Editing a nanobody against a DUF4186 domain-containing protein

The target, a DUF4186 domain-containing protein: MTADDEQQWIAETLTRLQHSAFRAKFVLTDKDRAYARVKGKATIDRHAHEMLRERVGAAEPKNDGKQTPWRGHPVFTSQHATATCCRGCIEKWHHIPKGRELTEAEVNRLADLVMAWIERDLINHPAR

The starting nanobody, numbered sequentially along its chain: EVQLVESGGGLVQAGGSLRLSCVASGITLSSNFMAWYRQPPGNERDWVATIYKTNIQYADSVKGRFTVSRDNAKNTLYLQMNSLEPEDTATYYCWDVWSDIWGQGTLVTVSS

The two are predicted to dock like this:
Amino acid sequence: MTADDEQQWIAETLTRLQHSAFRAKFVLTDKDRAYARVKGKATIDRHAHEMLRERVGAAEPKNDGKQTPWRGHPVFTSQHATATCCRGCIEKWHHIPKGRELTEAEVNRLADLVMAWIERDLINHPAR
Amino acid sequence: EVQLVESGGGLVQAGGSLRLSCVASGITLSSNFMAWYRQPPGNERDWVATIYKTNIQYADSVKGRFTVSRDNAKNTLYLQMNSLEPEDTATYYCWDVWSDIWGQGTLVTVSS
């Protein structure tokens, strides 16, 4: 996938997610935005990769359907908003089969989607 | 200390062009998620464009007329504005999205 193809996929996917009432309702709290700004993009991106690998990356993650907390980190909110919160959601929305481990390329693609959602939230909610 | 300083604003006739500059110190523009915003007189700030590495996005109102570029050696962000319209009149700001750091702004006035 080229860089242009990935940006198109992200834009189309975020648009599709906005048509779901459930996915469209998510927004970062002021606390989550402050945390994201204090930690910076590189740190939040690393967290997104770690959380995707650790919580949803396995072929059969434990706590099926409950892999991602609702609160406590900007990545968690973004995972719910982008349907990257469980393997069932990832299969339905992003067409990555459950039952096998996510590849590094798949983790990177999902992390990029998660980060793009956070960035749109930050753009739309300047602290000043 | 992190600073962003915009320049290049001025008075221009409709249909004309201007190039804005944003010089950064204390941060490295090539590694940061940067944006151009504008504030028309008496109105709220409007997003214009974002740039991160090679990924650039534009607001629909400026797409095809405005171009963002970056000179990494000069740590400078540019906004090339073509086919200017009176509705483009605003103070233009560069913004570091993740750290929420803004420049002082540069005024662009487009006369009819």
């Amino acid at each position: 996938m080229t860089a242009d193809d990935e940006q198109q996929w992200i834009a189309e996917t975020l648009t599709r997610l906005q048509h779901s009432a459930f996915r469209a309702k998510f927004v970062l709290t002021d606390k989550d935005r402050a945390y994201a700004r204090v930690k910076g993009k590189a740190t939040i991106d690393r967290h997104a990769h770690e959380m995707l690998r650790e919580r949803v990356g396995a072929a059969e993650p434990k706590n099926d359907g409950k892999q991602t907390p609702w609160r406590g980190h900007p990545v968690f909110t973004s995972q719910h908003a982008t349907a990257t919160c469980c393997r069932g959601c990832i299969e339905k929305w992003h067409h990555i089969p459950k039952g096998r481990e996510l590849t590094e390329a798949e983790v990177n693609r999902l992390a990029d989607l998660v980060m793009a959602w956070i960035e749109r939230d930050l753009i739309n909610h300047p602290a000043r | 200390e992190v600073q962003l300083v915009e320049s290049g604003g001025g008075l221009v006739q409709a249909g004309g062009s201007l190039r804005l500059s944003c010089v950064a110190s204390g941060i490295t523009l090539s590694s940061n998620f940067m944006a151009w915003y504008r504030q028309p007189p008496g109105n709220e700030r409007d997003w214009v464009a974002t740039i991160y590495k090679t990924n650039i996005q534009y607001a629909d109102s400026v797409k095809g007329r405005f171009t963002v570029s970056r000179d990494n050696a000069k740590n400078t962000l540019y906004l090339q504005m073509n086919s200017l319209e009176p509705e483009d009149t605003a103070t233009y700001y560069c913004w570091d999205v993740w750290s929420d750091i803004w420049g002082q702004g540069t005024l662009v006035t487009v006369s009819s």

All structures and binding changes here were computed, with outcomes reflecting how a structure prediction model rated each interface, and none was measured.

1. The first candidate carried T50I, in CDR2, where the threonine only grazed target I123. The edit was predicted to diminish binding, and the starting nanobody remained the working design. No reliable pose emerged; a larger, wholly nonpolar side chain may have fitted poorly here.

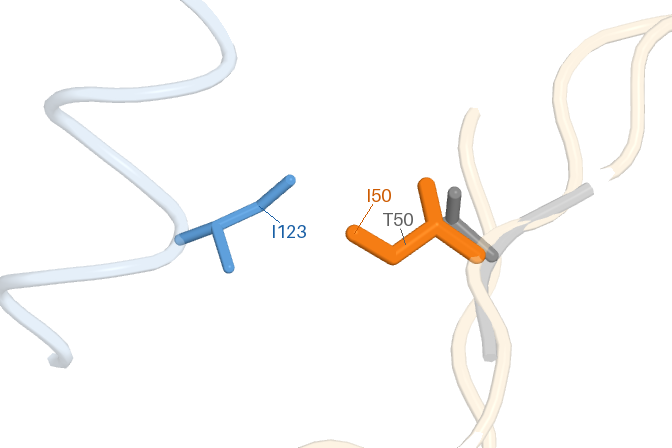
T50I laid onto the earlier pose near target I123, with the old side chain gray, the new one orange and target residues blue. Throughout, dashed lines are the polar contacts of just the one model drawn; the description keeps to bonds found in a majority of the models.

2. Y52G/V97F/D100N spanned CDR2 and CDR3. Y52 had rested on target K41, V97 had made a backbone hydrogen bond to target R37, and D100 had touched target R37 and A127, hydrogen-bonding to the latter's backbone. Predicted binding diminished. The complex could not be placed with confidence, and no single edit could be blamed.

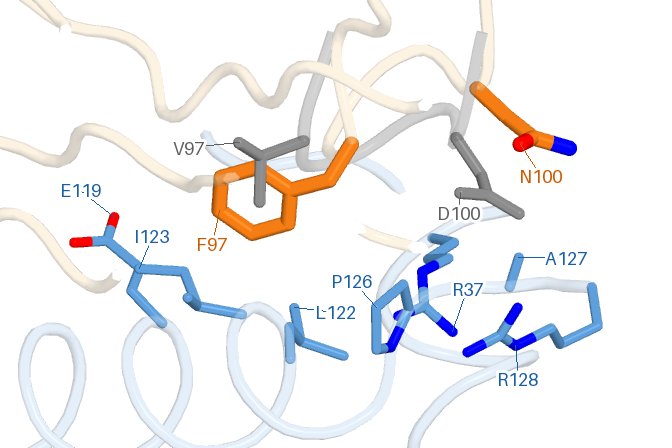
V97F and D100N with target R37, L122, A127 and nearby residues.

3. Q57H replaced a CDR2 glutamine that brushed target Q7. Binding was predicted to stay about level, and the edit was not kept. The histidine found no lasting contact, while binder V97 gained one with target L122. The glutamine's light touch had probably contributed little.

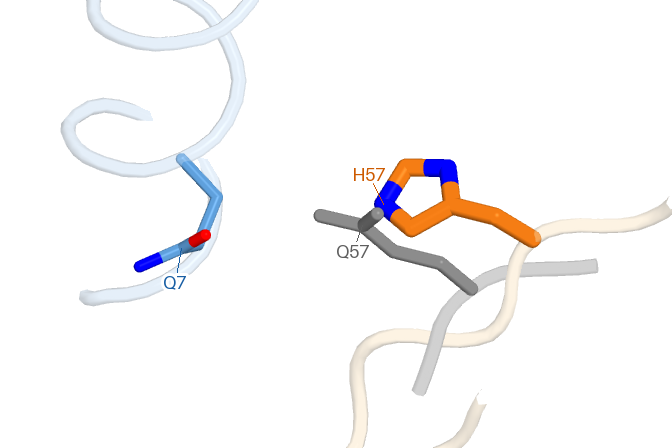
Q57H beside target Q7.

4. Y52P exchanged the tyrosine lying against target K41 for proline. Predicted binding hardly moved, and the working design stood. Proline made no consistent contact, binder W47 lost target I123, and binder V97 reached target L122. The tyrosine's packing therefore seemed dispensable.

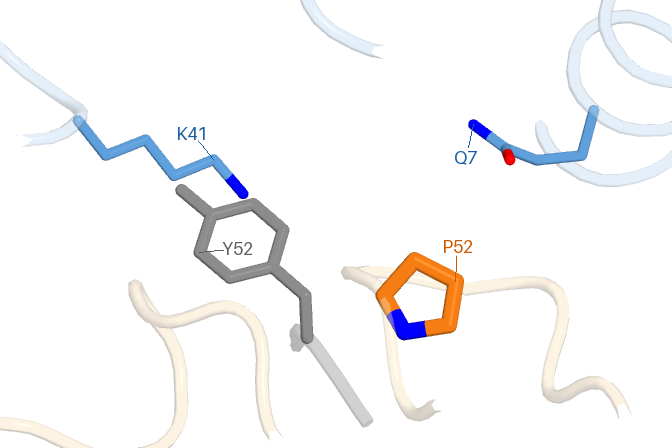
Y52P with target Q7 and K41.

5. F33W enlarged a CDR1 ring that sat against target E119 and I123. This was predicted to diminish binding and was dropped. The model gave no dependable pose, but tryptophan's double ring may have been too bulky for the space beside that helix.

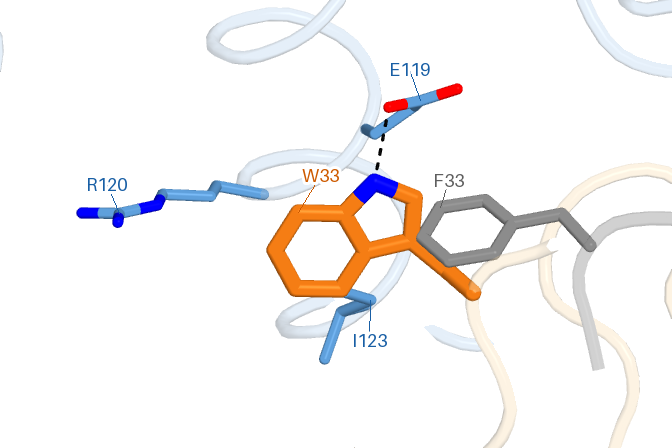
F33W with target E119, R120 and I123.

6. F33K/Y52W altered both the phenylalanine on target E119 and I123 and the tyrosine on target K41. The pair diminished predicted binding and was discarded, with the pose unresolved. Lysine might pair with a glutamate, but it would also bring charge next to nonpolar I123; its effect could not be separated from the tryptophan's.

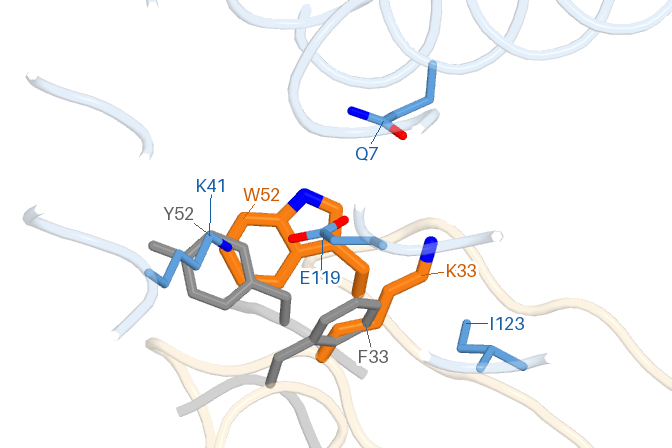
F33K and Y52W with target Q7, K41, E119 and I123.

7. Y52L put an aliphatic side chain where the tyrosine had met target K41. Binding was predicted to diminish, so tyrosine stayed. No trustworthy pose was found, and the contacts did not explain why leucine fared worse than proline.

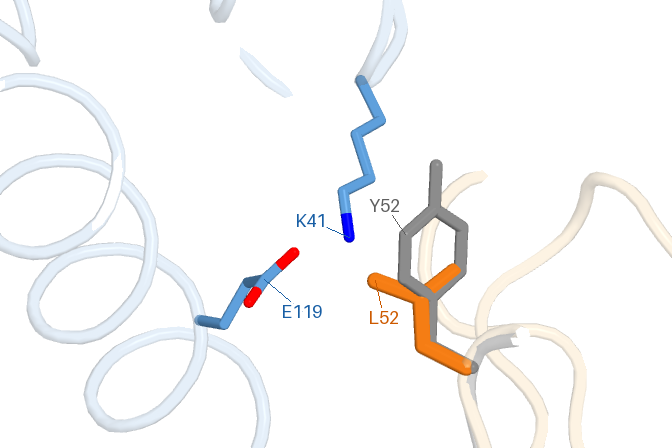
Y52L laid onto the earlier pose, near target K41 and E119.

8. Y52D/V97R/D100V changed the binder residues touching target K41, R37 and A127. The candidate was set aside when predicted binding diminished, again without a settled pose. Adding an arginine and removing an acid near target R37 could have caused repulsion, though neither edit was tested alone.

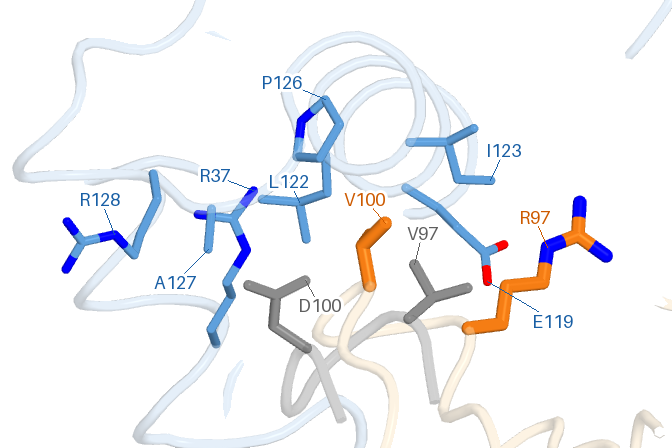
V97R and D100V with target R37, A127, R128 and nearby residues.

9. T50Y/N55Y/Q57K enlarged CDR2 residues that had lightly touched target I123, packed against target Q7 and skimmed Q7, respectively. These edits were predicted to diminish binding and went no further. The pose was uncertain, and their combined bulk may have crowded this side of the interface.

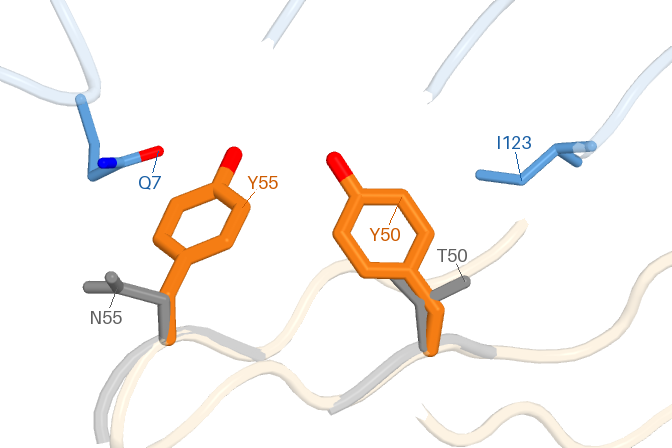
T50Y and N55Y laid onto the earlier pose, with target Q7 and I123.

10. D100F replaced the CDR3 aspartate that lay against target R37 and A127 and hydrogen-bonded to the A127 backbone. It was predicted to boost binding greatly and became the working design. The phenylalanine packed against target A34, R37 and V38. Binder Y37 gained target P126, and binder W95 traded target I123 for R37 and A127. An aromatic ring can cover small nonpolar residues and the hydrocarbon stem of an arginine, which plausibly outweighed the lost hydrogen bond in this setting.

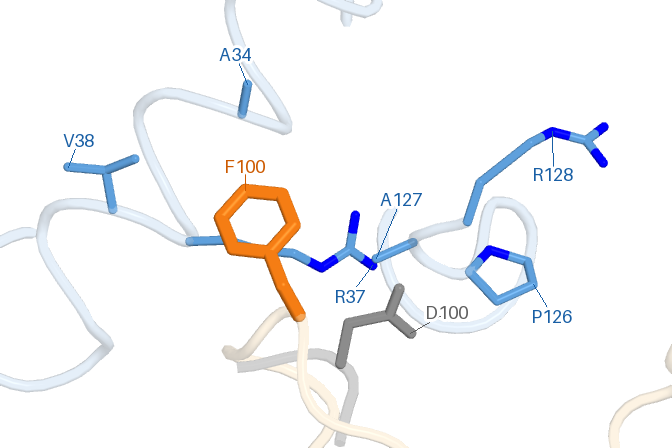
D100F with target A34, R37, V38, P126, A127 and R128.

11. F33L/S99L changed the ring on target E119 and I123, together with a CDR3 serine at the fringe of target R37 and A127. Predicted binding diminished sharply, and the pair was rejected. L33 retained only E119, and L99 had no stable partner. Binder W95 shifted from target R37 and A127 back to I123, while binder T50 lost I123, suggesting a disturbance beyond the edited sites.

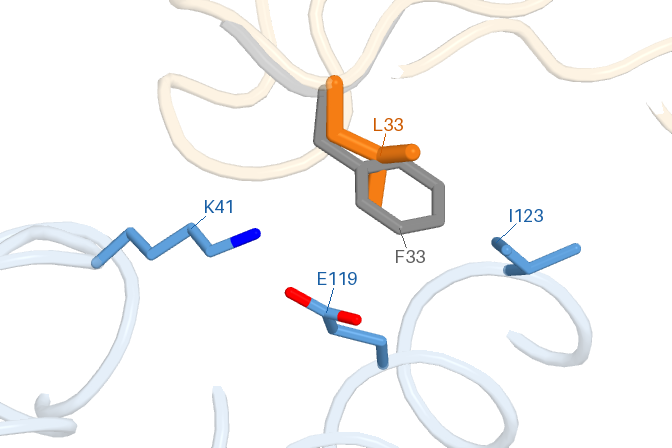
F33L with target K41, E119 and I123.

12. F33L was next made alone, shrinking the same side chain against target E119 and I123. Binding was predicted to be essentially unchanged, and the working design kept F33. Leucine again touched only E119. Binder W95 and F100 gained target L122, although several contacts with target R37 and K41 disappeared. The comparison implicated S99L in the previous loss, at least alongside L33, perhaps because leucine distorted the CDR3 loop.

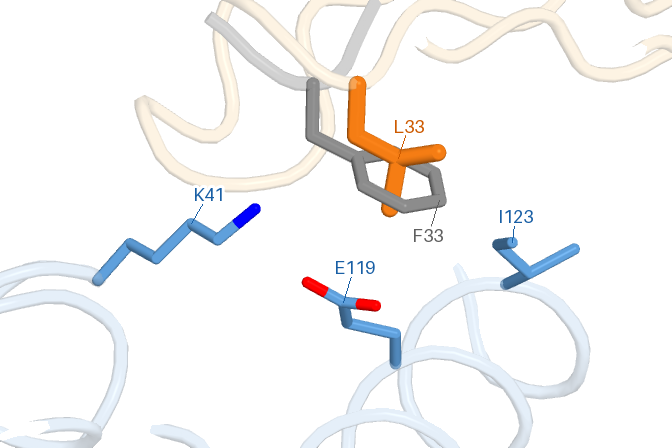
F33L on its own, with target K41, E119 and I123.

13. In Y52F/N55M/S99D, the outgoing tyrosine had packed on target K41, the asparagine had hydrogen-bonded to target Q7, and the serine had grazed target R37 and A127. The combination was predicted to diminish binding severely and was abandoned. F52 met target A116, M55 met target A11, and D99 remained peripheral. Binder W95 and V97 lost their hold on target R37, and binder W47 lost target I123. The nanobody appeared to have shifted, possibly because CDR2 had lost polar groups.

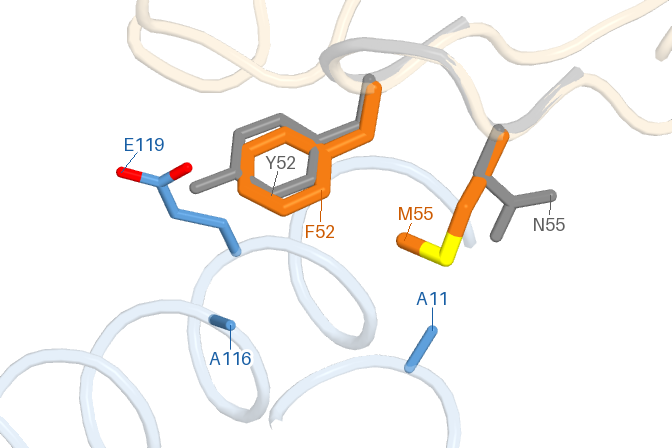
Y52F and N55M, with the old binder laid onto the new pose, near target A11, A116 and E119.

14. S99K/F100W enlarged both the serine bordering target R37 and A127 and the ring on target A34, R37 and V38. A steep fall in predicted binding left the working design in place. No credible pose remained. Lysine could have been repelled by R37, or tryptophan could have overfilled the site.

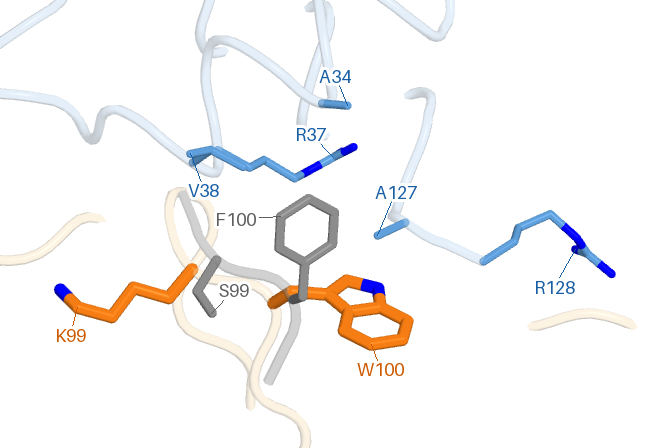
S99K and F100W with target A34, R37, V38, A127 and R128.

15. F33L/T50D/F100V touched each CDR. F33 had packed on target E119 and I123, T50 on I123, and F100 on target A34, R37 and V38. Together the edits were predicted to boost binding, and they entered the working design. D50 formed a salt bridge with target R120 while still touching I123. L33 held both E119 and I123, V100 kept only R37, and binder Y52 moved from target K41 to Q7. The new charge pair offered a plausible reason, though T50D was never isolated.

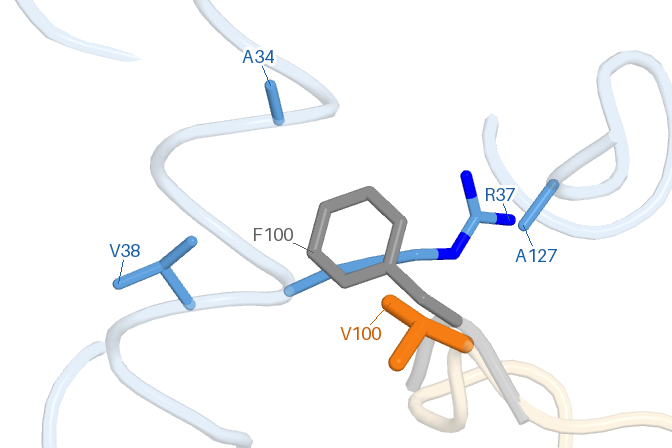
F100V with target A34, R37, V38 and A127.

16. Y52S/T54S trimmed CDR2, where the tyrosine now rested on target Q7 and the threonine hydrogen-bonded to target D4. The prediction showed no real change in binding, and the edits were not adopted. S52 only brushed Q7, and S54 skimmed target A3, D4 and Q7. These contacts near the target's N terminus apparently carried little weight.

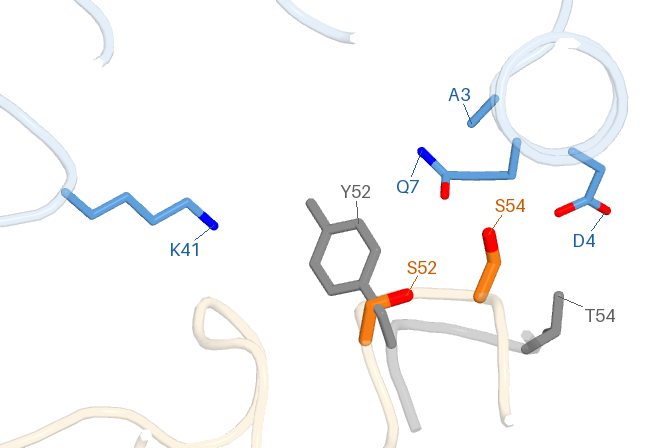
Y52S and T54S with target A3, D4, Q7 and K41.

17. L33F/Y52F/S99A altered the leucine on target E119 and I123, the tyrosine on target Q7, and the serine beside target R37 and A127. Binding was predicted to diminish, so none was carried forward. Both phenylalanines kept their predecessors' partners. A99 made a backbone hydrogen bond to R37, while binder V97 lost its own and packed on target E119 and L122. CDR3 may have settled less favorably, but the contacts gave no clear cause.

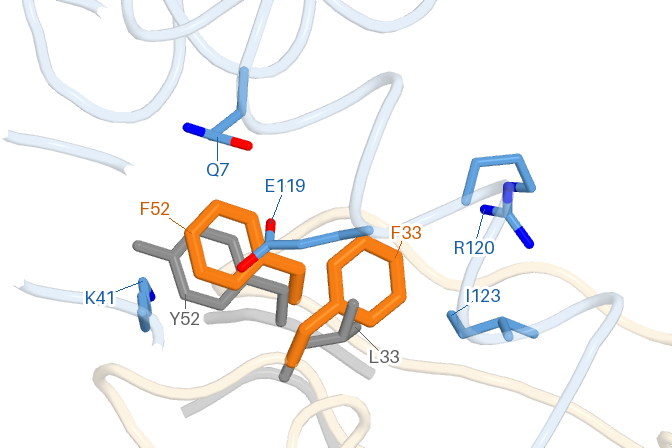
L33F and Y52F with target Q7, K41, E119, R120 and I123.

18. T54N/V100D replaced the threonine hydrogen-bonded to target D4 and the valine against target R37. This pair was predicted to boost binding and became the working design. N54 had no steady partner, and D100 packed on R37. Binder Y52 left target Q7 to hydrogen-bond with K41, binder W95 exchanged target A127 for I123, and binder V97 gained target L122, while binder W102 lost a hydrogen bond to A127. Aspartate near an arginine is electrostatically reasonable, but the edits were not separated. Since replacing this aspartate had helped earlier, its value probably depended on the surrounding residues.

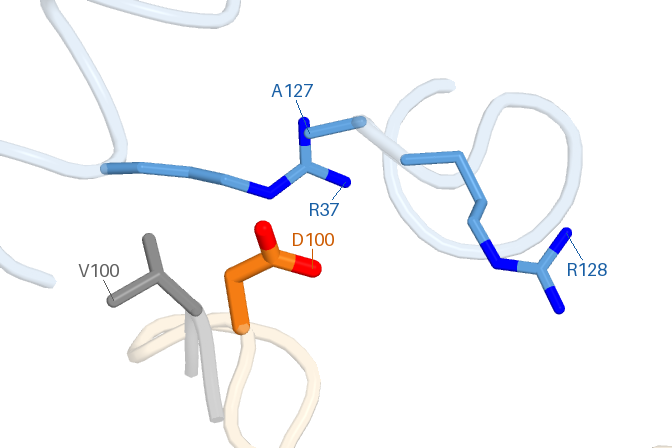
V100D with target R37, A127 and R128.

The best design overall was this last candidate, which differed from the start by F33L/T50D/T54N. Its interface was modelled with confidence, and its predicted binding was far stronger than the starting nanobody's.

Final sequence: EVQLVESGGGLVQAGGSLRLSCVASGITLSSNLMAWYRQPPGNERDWVADIYKNNIQYADSVKGRFTVSRDNAKNTLYLQMNSLEPEDTATYYCWDVWSDIWGQGTLVTVSS

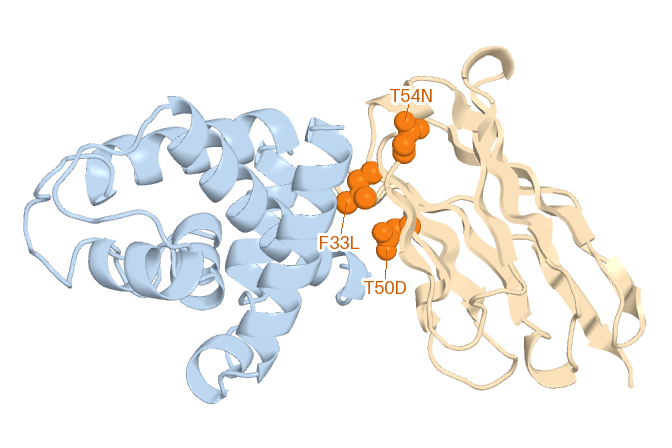
The final complex, with the target pale blue, the binder pale orange and side chains that differ from the start as orange spheres.

The predictions favor a binder built around aromatic and aliphatic packing. Binder W98 lay among target A36, G40, K41, I44, M115, I118 and L122 and hydrogen-bonded to target E119. Binder L33, W47, W95 and V97 surrounded target I123, whose backbone bonded to binder Y37, while binder Y37, W95 and W102 covered target P126. Of these binder positions only 33 and 97 were edited, so the importance of the others rests on their modelled contacts.

Around that core, the predictions favor polar partners for the target's basic residues: binder D50 and Q57 for R120, and binder Y52, though sometimes replaceable, for K41. They favor leucine or phenylalanine at binder position 33, and retaining V97 and S99, since every candidate that changed either fared worse, always alongside other edits. Position 100, facing target R37, suited phenylalanine in the starting background and aspartate in the final one. The predictions argue against tryptophan at 33, isoleucine at 50 and leucine at 52 and, more tentatively, against bulk at 99 or added positive charge in CDR3 near target R37.